Engineer: The target is Prefoldin subunit 1, with this sequence: MAAPVDLELKKAFTELQAKVIDTQQKVKLADVQIEQLNRTKKHAHLTDTEIMTLVDETNMYEGVGRMFILQSKEAIHNQLLEKQKIAEEKIKELEQKKSYLERSVKEAEDNIREMLMARRAQ

The starting minibinder is: GEEFVLRTDENGRPYLVPPDSFDGDFRSLSRAEALSLGDFVRRYGPFFLLFITPEGQTAYAAVRYDADRDELIVRYFDEDGAEEFIYPLN

Analyst: All structures and binding effects here are model predictions, so experiments might show something different.

Engineer: The first candidate is Phe77Lys. The binder's Phe77 lies against the target's Glu50, and its backbone hydrogen-bonds to His43. What happens?

Analyst: This is predicted to strengthen binding greatly, and the candidate becomes the parent sequence. Lys77 rests against target His43 and forms a salt bridge with Glu50, while binder Asp80 pairs with target Arg39. A bulky aromatic ring probably suits this polar patch poorly, so its removal may matter more than the added charge.

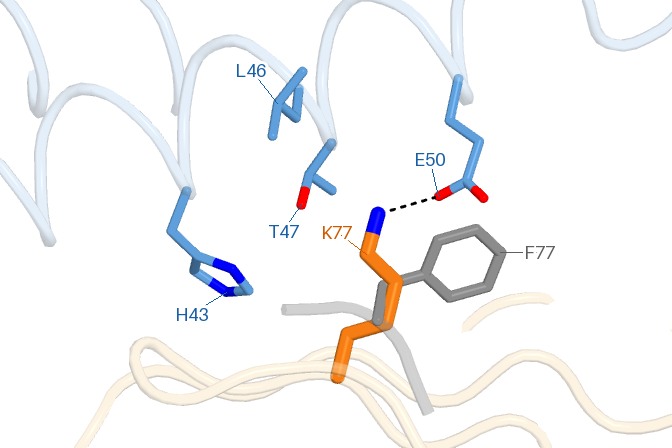
Phe77Lys, with the old side chain in gray, the new one in orange, and target His43, Leu46, Thr47 and Glu50 in blue. Each close-up shows one of several predicted models, with close polar atoms joined by dashes; the text counts only contacts that most of the models share.

Engineer: What about Leu50Gly? This binder strand residue makes backbone hydrogen bonds with target Tyr61 and Gly63, and its side chain meets Ile76.

Analyst: The candidate is predicted to bind worse, so Leu50 stays. Glycine keeps the backbone bonds but loses the contact with target Ile76. It likely leaves a hydrophobic gap and makes the strand more flexible.

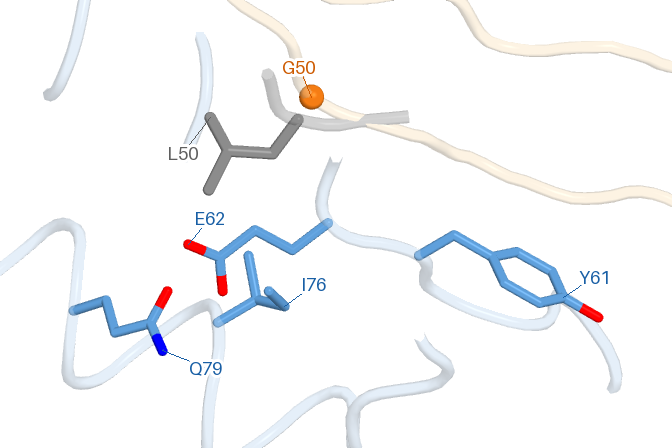
Leu50Gly beside target Tyr61, Glu62, Ile76 and Gln79.

Engineer: Ser30 sits in a binder loop, with no lasting target contact. What does Ser30Thr do?

Analyst: Predicted binding is about the same, and the change is not kept. Threonine also stays clear of the target, so its extra methyl group presumably has nothing to engage.

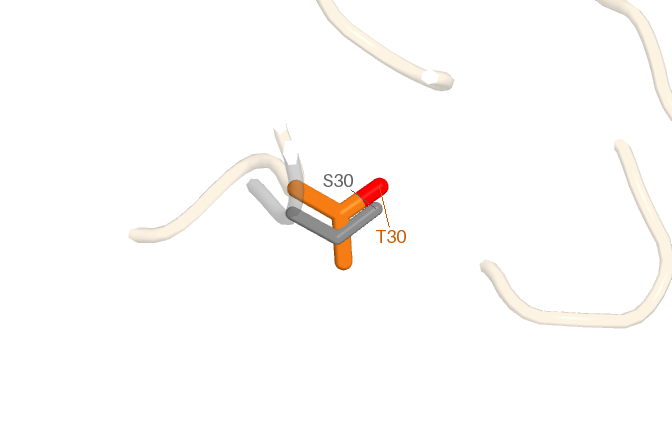
Ser30Thr, with no target residue near enough to be drawn.

Engineer: And Ile86Thr, on a binder strand where isoleucine has no consistent partner in the target?

Analyst: It is predicted to bind about as well, and the parent sequence stands. The smaller, more polar threonine makes no regular contact either, although binder Thr58 now touches target His43.

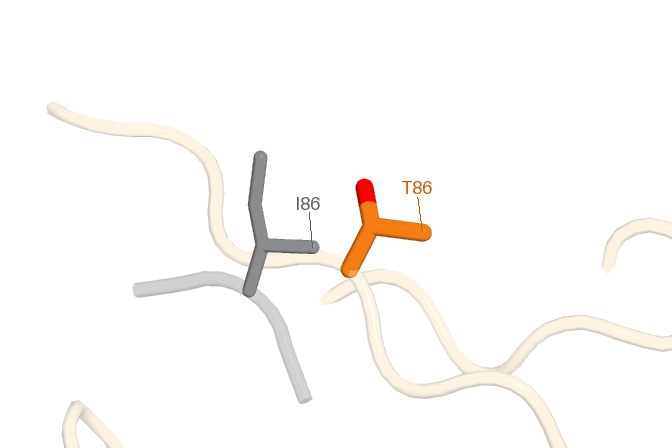
Ile86Thr, with no target residue close enough to show.

Engineer: The binder's Arg75 forms a salt bridge from its strand to target Glu50. How does Arg75Lys fare?

Analyst: Binding is predicted to hold steady, and Arg75 is retained. Lysine preserves the charge and the bridge. Meanwhile, binder Lys77 loses its own bridge to target Glu50, which suggests that pairing is dispensable.

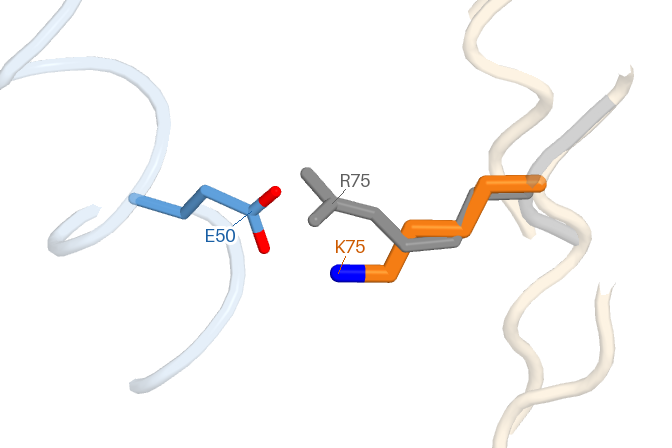
Arg75Lys near target Glu50.

Engineer: Next come Leu16Ile and Thr58Asn together, both on binder strands. Leu16 lies against target Tyr61 and Phe68 and pairs with the backbone of Phe68. Thr58 touches and hydrogen-bonds to target Lys83.

Analyst: The pair is predicted to strengthen binding, and both changes enter the parent sequence. Ile16 keeps leucine's contacts, while Asn58 keeps just the hydrogen bond to target Lys83. Elsewhere, binder Pro18 and Leu49 gain contacts with target Phe68 and Glu62, respectively, and other contacts go, including binder Lys77's salt bridge. These shifts don't clearly explain the gain, and this candidate alone cannot assign it to either change.

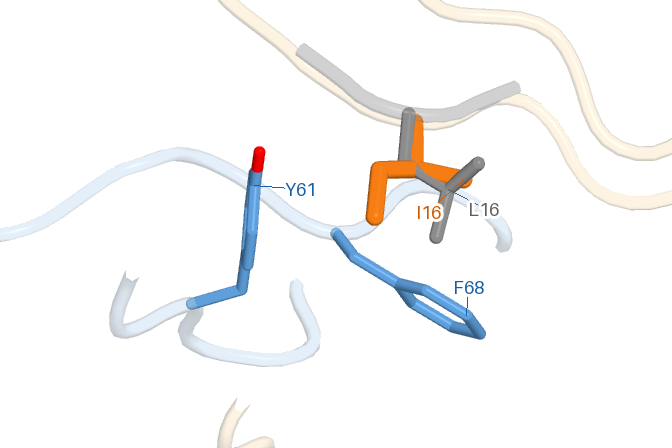
Leu16Ile beside target Tyr61 and Phe68.

Engineer: The binder's Tyr60 reaches from a strand to Thr47 and Glu50 on a target helix. What follows from Tyr60Lys?

Analyst: That is predicted to weaken binding, so tyrosine stays. Lys60 still touches target Thr47 and adds a salt bridge with Glu50, but binder Phe48 loses its contact with that threonine. The site probably prefers a substantial nonpolar surface, and a charge pair seems a poor substitute.

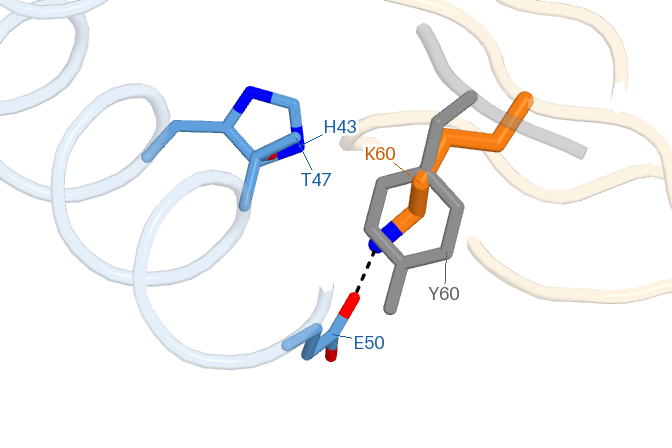
Tyr60Lys facing target His43, Thr47 and Glu50.

Engineer: And Tyr60Ile, replacing the same ring against target Thr47 and Glu50?

Analyst: Predicted binding is comparable, and the parent sequence keeps Tyr60. Ile60 touches target Thr47, while binder Phe48 and Lys77 pick up contacts with target Glu50. Phe48 parts from target Thr47 here too, so that loss alone cannot explain the lysine result. Hydrophobic bulk at binder position 60 appears sufficient, with or without a ring.

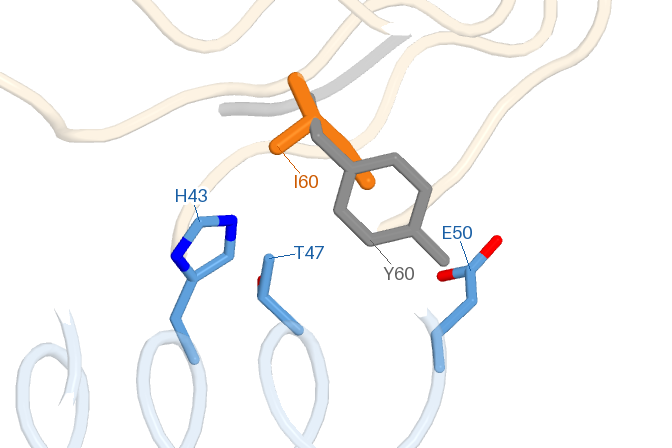
Tyr60Ile facing target His43, Thr47 and Glu50.

Engineer: What about Phe47Val? The binder's Phe47 sits against Asn59 and Tyr61 on a target strand.

Analyst: This candidate is predicted to bind better and becomes the parent sequence. Val47 touches only target Tyr61, but binder Leu6 now reaches that ring too, and binder Phe48 adds target Glu50 and Met60, though some contacts elsewhere disappear. Valine's compact, beta-branched shape suits a strand and may let its neighbors settle more closely against the target.

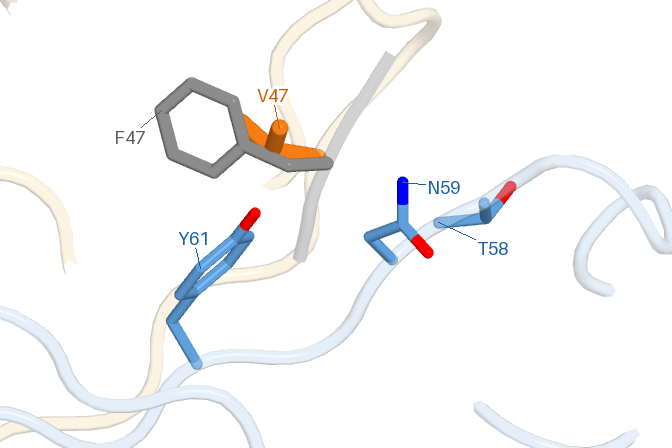
Phe47Val alongside target Thr58, Asn59 and Tyr61.

Engineer: Now Val47Ile with Leu49Pro. On this binder strand, Val47 touches target Tyr61, and Leu49 touches target Tyr61 and Phe68.

Analyst: Together they leave predicted binding about level, and neither is kept. Ile47 still meets target Tyr61, while Pro49 retains only target Phe68. Proline often disrupts strands because it lacks a backbone amide hydrogen. It may be tolerated here because the backbone bonds to the target come from its neighbors, Phe48 and Leu50, although the two changes could also offset each other.

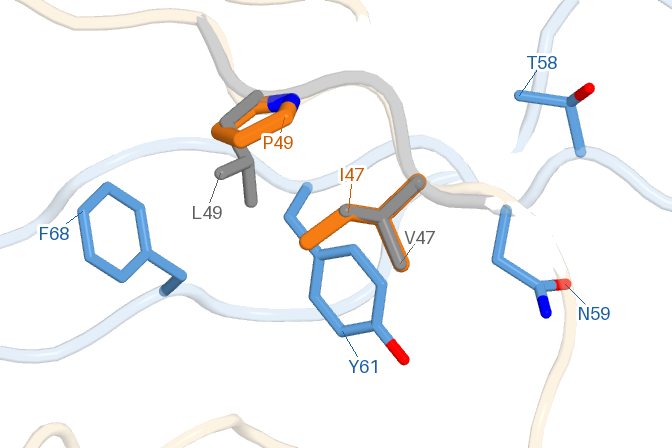
Val47Ile and Leu49Pro with target Thr58, Asn59, Tyr61 and Phe68.

Engineer: The binder's Asp78 only grazes target His43. Does Asp78Asn matter?

Analyst: Little difference in binding is predicted, so Asp78 remains. Asparagine makes similarly faint contact, suggesting that the negative charge contributes little here.

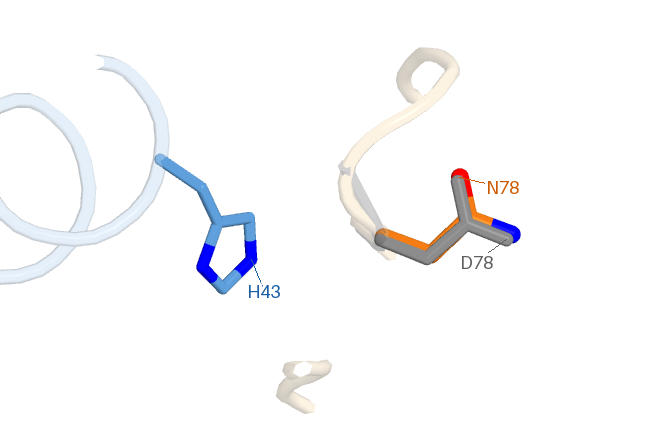
Asp78Asn near target His43.

Engineer: How about Leu50Trp? The binder's leucine still meets target Ile76, with backbone bonds to Tyr61 and Gly63.

Analyst: Tryptophan is predicted to weaken binding and is set aside. It keeps the backbone bonds but trades target Ile76 for Glu62, Gln79, Leu80 and Lys83. The large ring probably cannot fit where leucine does and ends up among mostly polar side chains. Taken with glycine, this points to a site for a medium-sized hydrophobic residue.

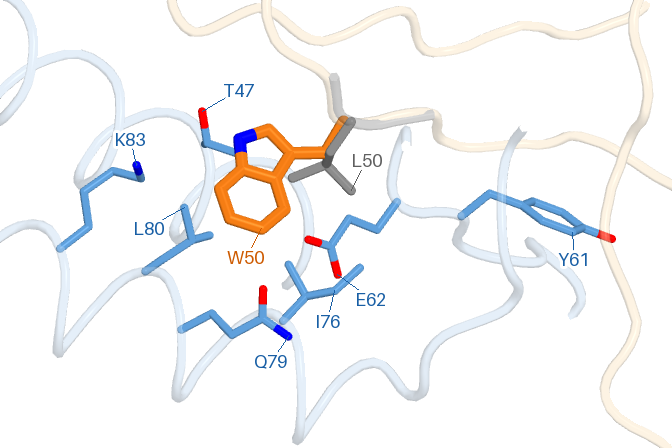
Leu50Trp among target Tyr61, Glu62, Ile76, Gln79, Leu80 and Lys83.

Engineer: The binder's Lys77 now lies along target His43 and Leu46, with its backbone hydrogen-bonded to the histidine. What does Lys77Gly do?

Analyst: It is predicted to bind much like the parent sequence, which stays in place. Gly77 keeps only the backbone bond, and binder Tyr60 gains a hydrogen bond to target Glu50. This supports the idea that the earlier gain came mainly from removing phenylalanine.

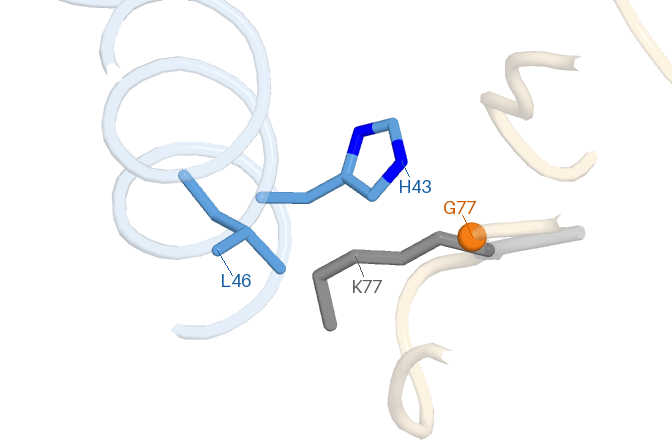
Lys77Gly beside target His43 and Leu46.

Engineer: Consider Asp20Gln with Arg75Ile. Asp20, in a binder loop, just brushes target Arg66, and binder Arg75 has its salt bridge to target Glu50.

Analyst: Predicted binding is essentially unchanged, and neither change carries forward. Gln20 remains at the fringe of target Arg66, and Ile75 has no persistent target contact. The salt bridge seems optional, perhaps because water competes for such charges, though the changes are not assessed separately.

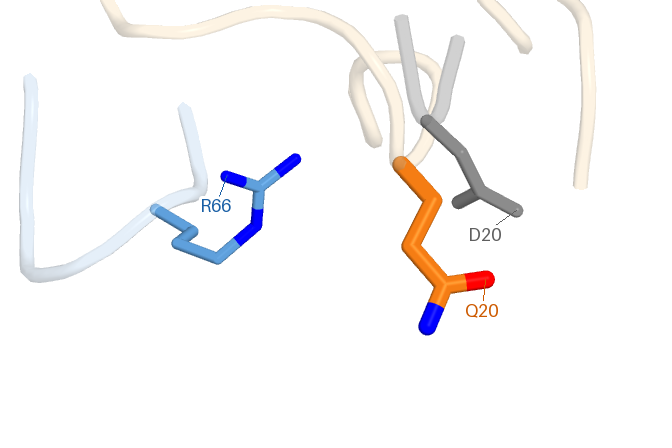
Asp20Gln near target Arg66.

Engineer: What if Ile16Leu restores the binder's original residue? Ile16 contacts target Tyr61 and Phe68 and pairs with the latter's backbone.

Analyst: Binding is predicted to be similar, so Ile16 stays. Leucine makes the same contacts. That suggests Thr58Asn mattered more in the earlier pair, although the parent sequence has since acquired Val47.

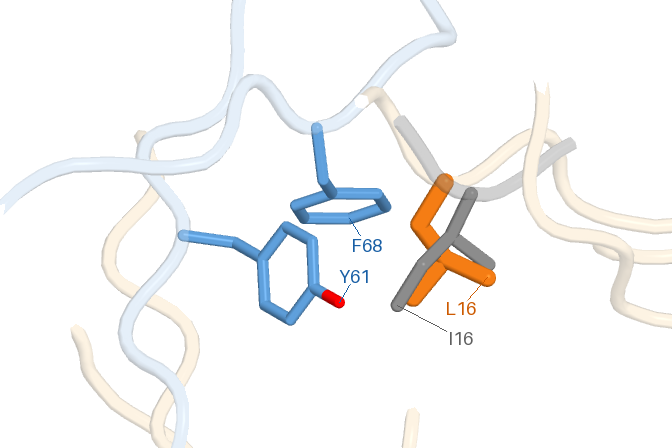
Ile16Leu beside target Tyr61 and Phe68.

Engineer: And Lys77Thr, where the binder's lysine touches target His43 and Leu46?

Analyst: This is predicted to be roughly neutral for binding, and Lys77 is retained. Thr77 holds the backbone bond to target His43 without lysine's side-chain contacts, and binder Asn58 settles against target Lys83. As with glycine, a long, charged side chain appears unnecessary.

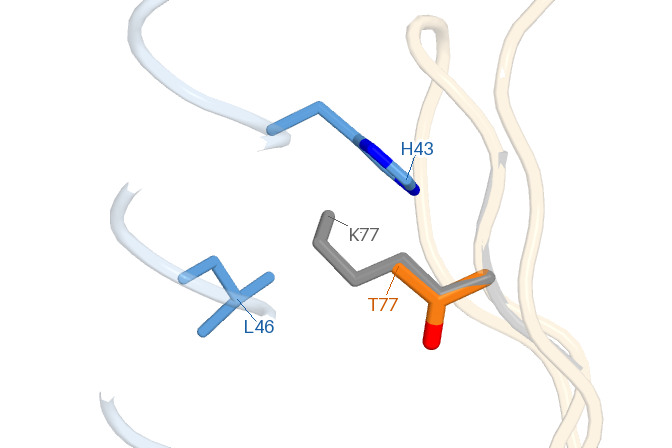
Lys77Thr beside target His43 and Leu46.

Engineer: Which design comes out best overall?

Analyst: The one carrying Leu16Ile, Phe47Val, Thr58Asn and Phe77Lys. It is predicted to bind far better than the start, and its interface is modelled with confidence. Its sequence is: GEEFVLRTDENGRPYIVPPDSFDGDFRSLSRAEALSLGDFVRRYGPVFLLFITPEGQNAYAAVRYDADRDELIVRYKDEDGAEEFIYPLN

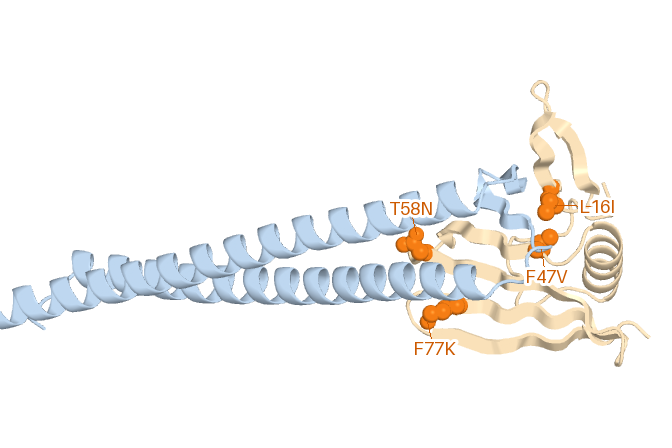
The whole final complex, with the target in pale blue, the binder in pale orange and side chains that differ from the start as orange spheres.

Engineer: So what does this target want from a binder?

Analyst: The predictions favor backbone pairing surrounded by hydrophobic side chains. Binder Phe48 and Leu50 pair with the target strand containing Asn59, Tyr61 and Gly63, while binder Pro14 and Ile16 pair with target Leu70 and Phe68. Binder Phe22, Phe26, Leu49 and Phe51 also gather around target Phe68.

On the binder, they favor compact valine over phenylalanine at 47, leucine at 50, leucine or isoleucine at 16, and tyrosine or isoleucine at 60. Asparagine at 58, facing target Lys83, probably helps, and lysine, threonine and glycine serve similarly at 77. They disfavor phenylalanine at 77, glycine or tryptophan at 50, and lysine at 60. Well-fitted side chains appear to do more for predicted binding than salt bridges to target Glu50.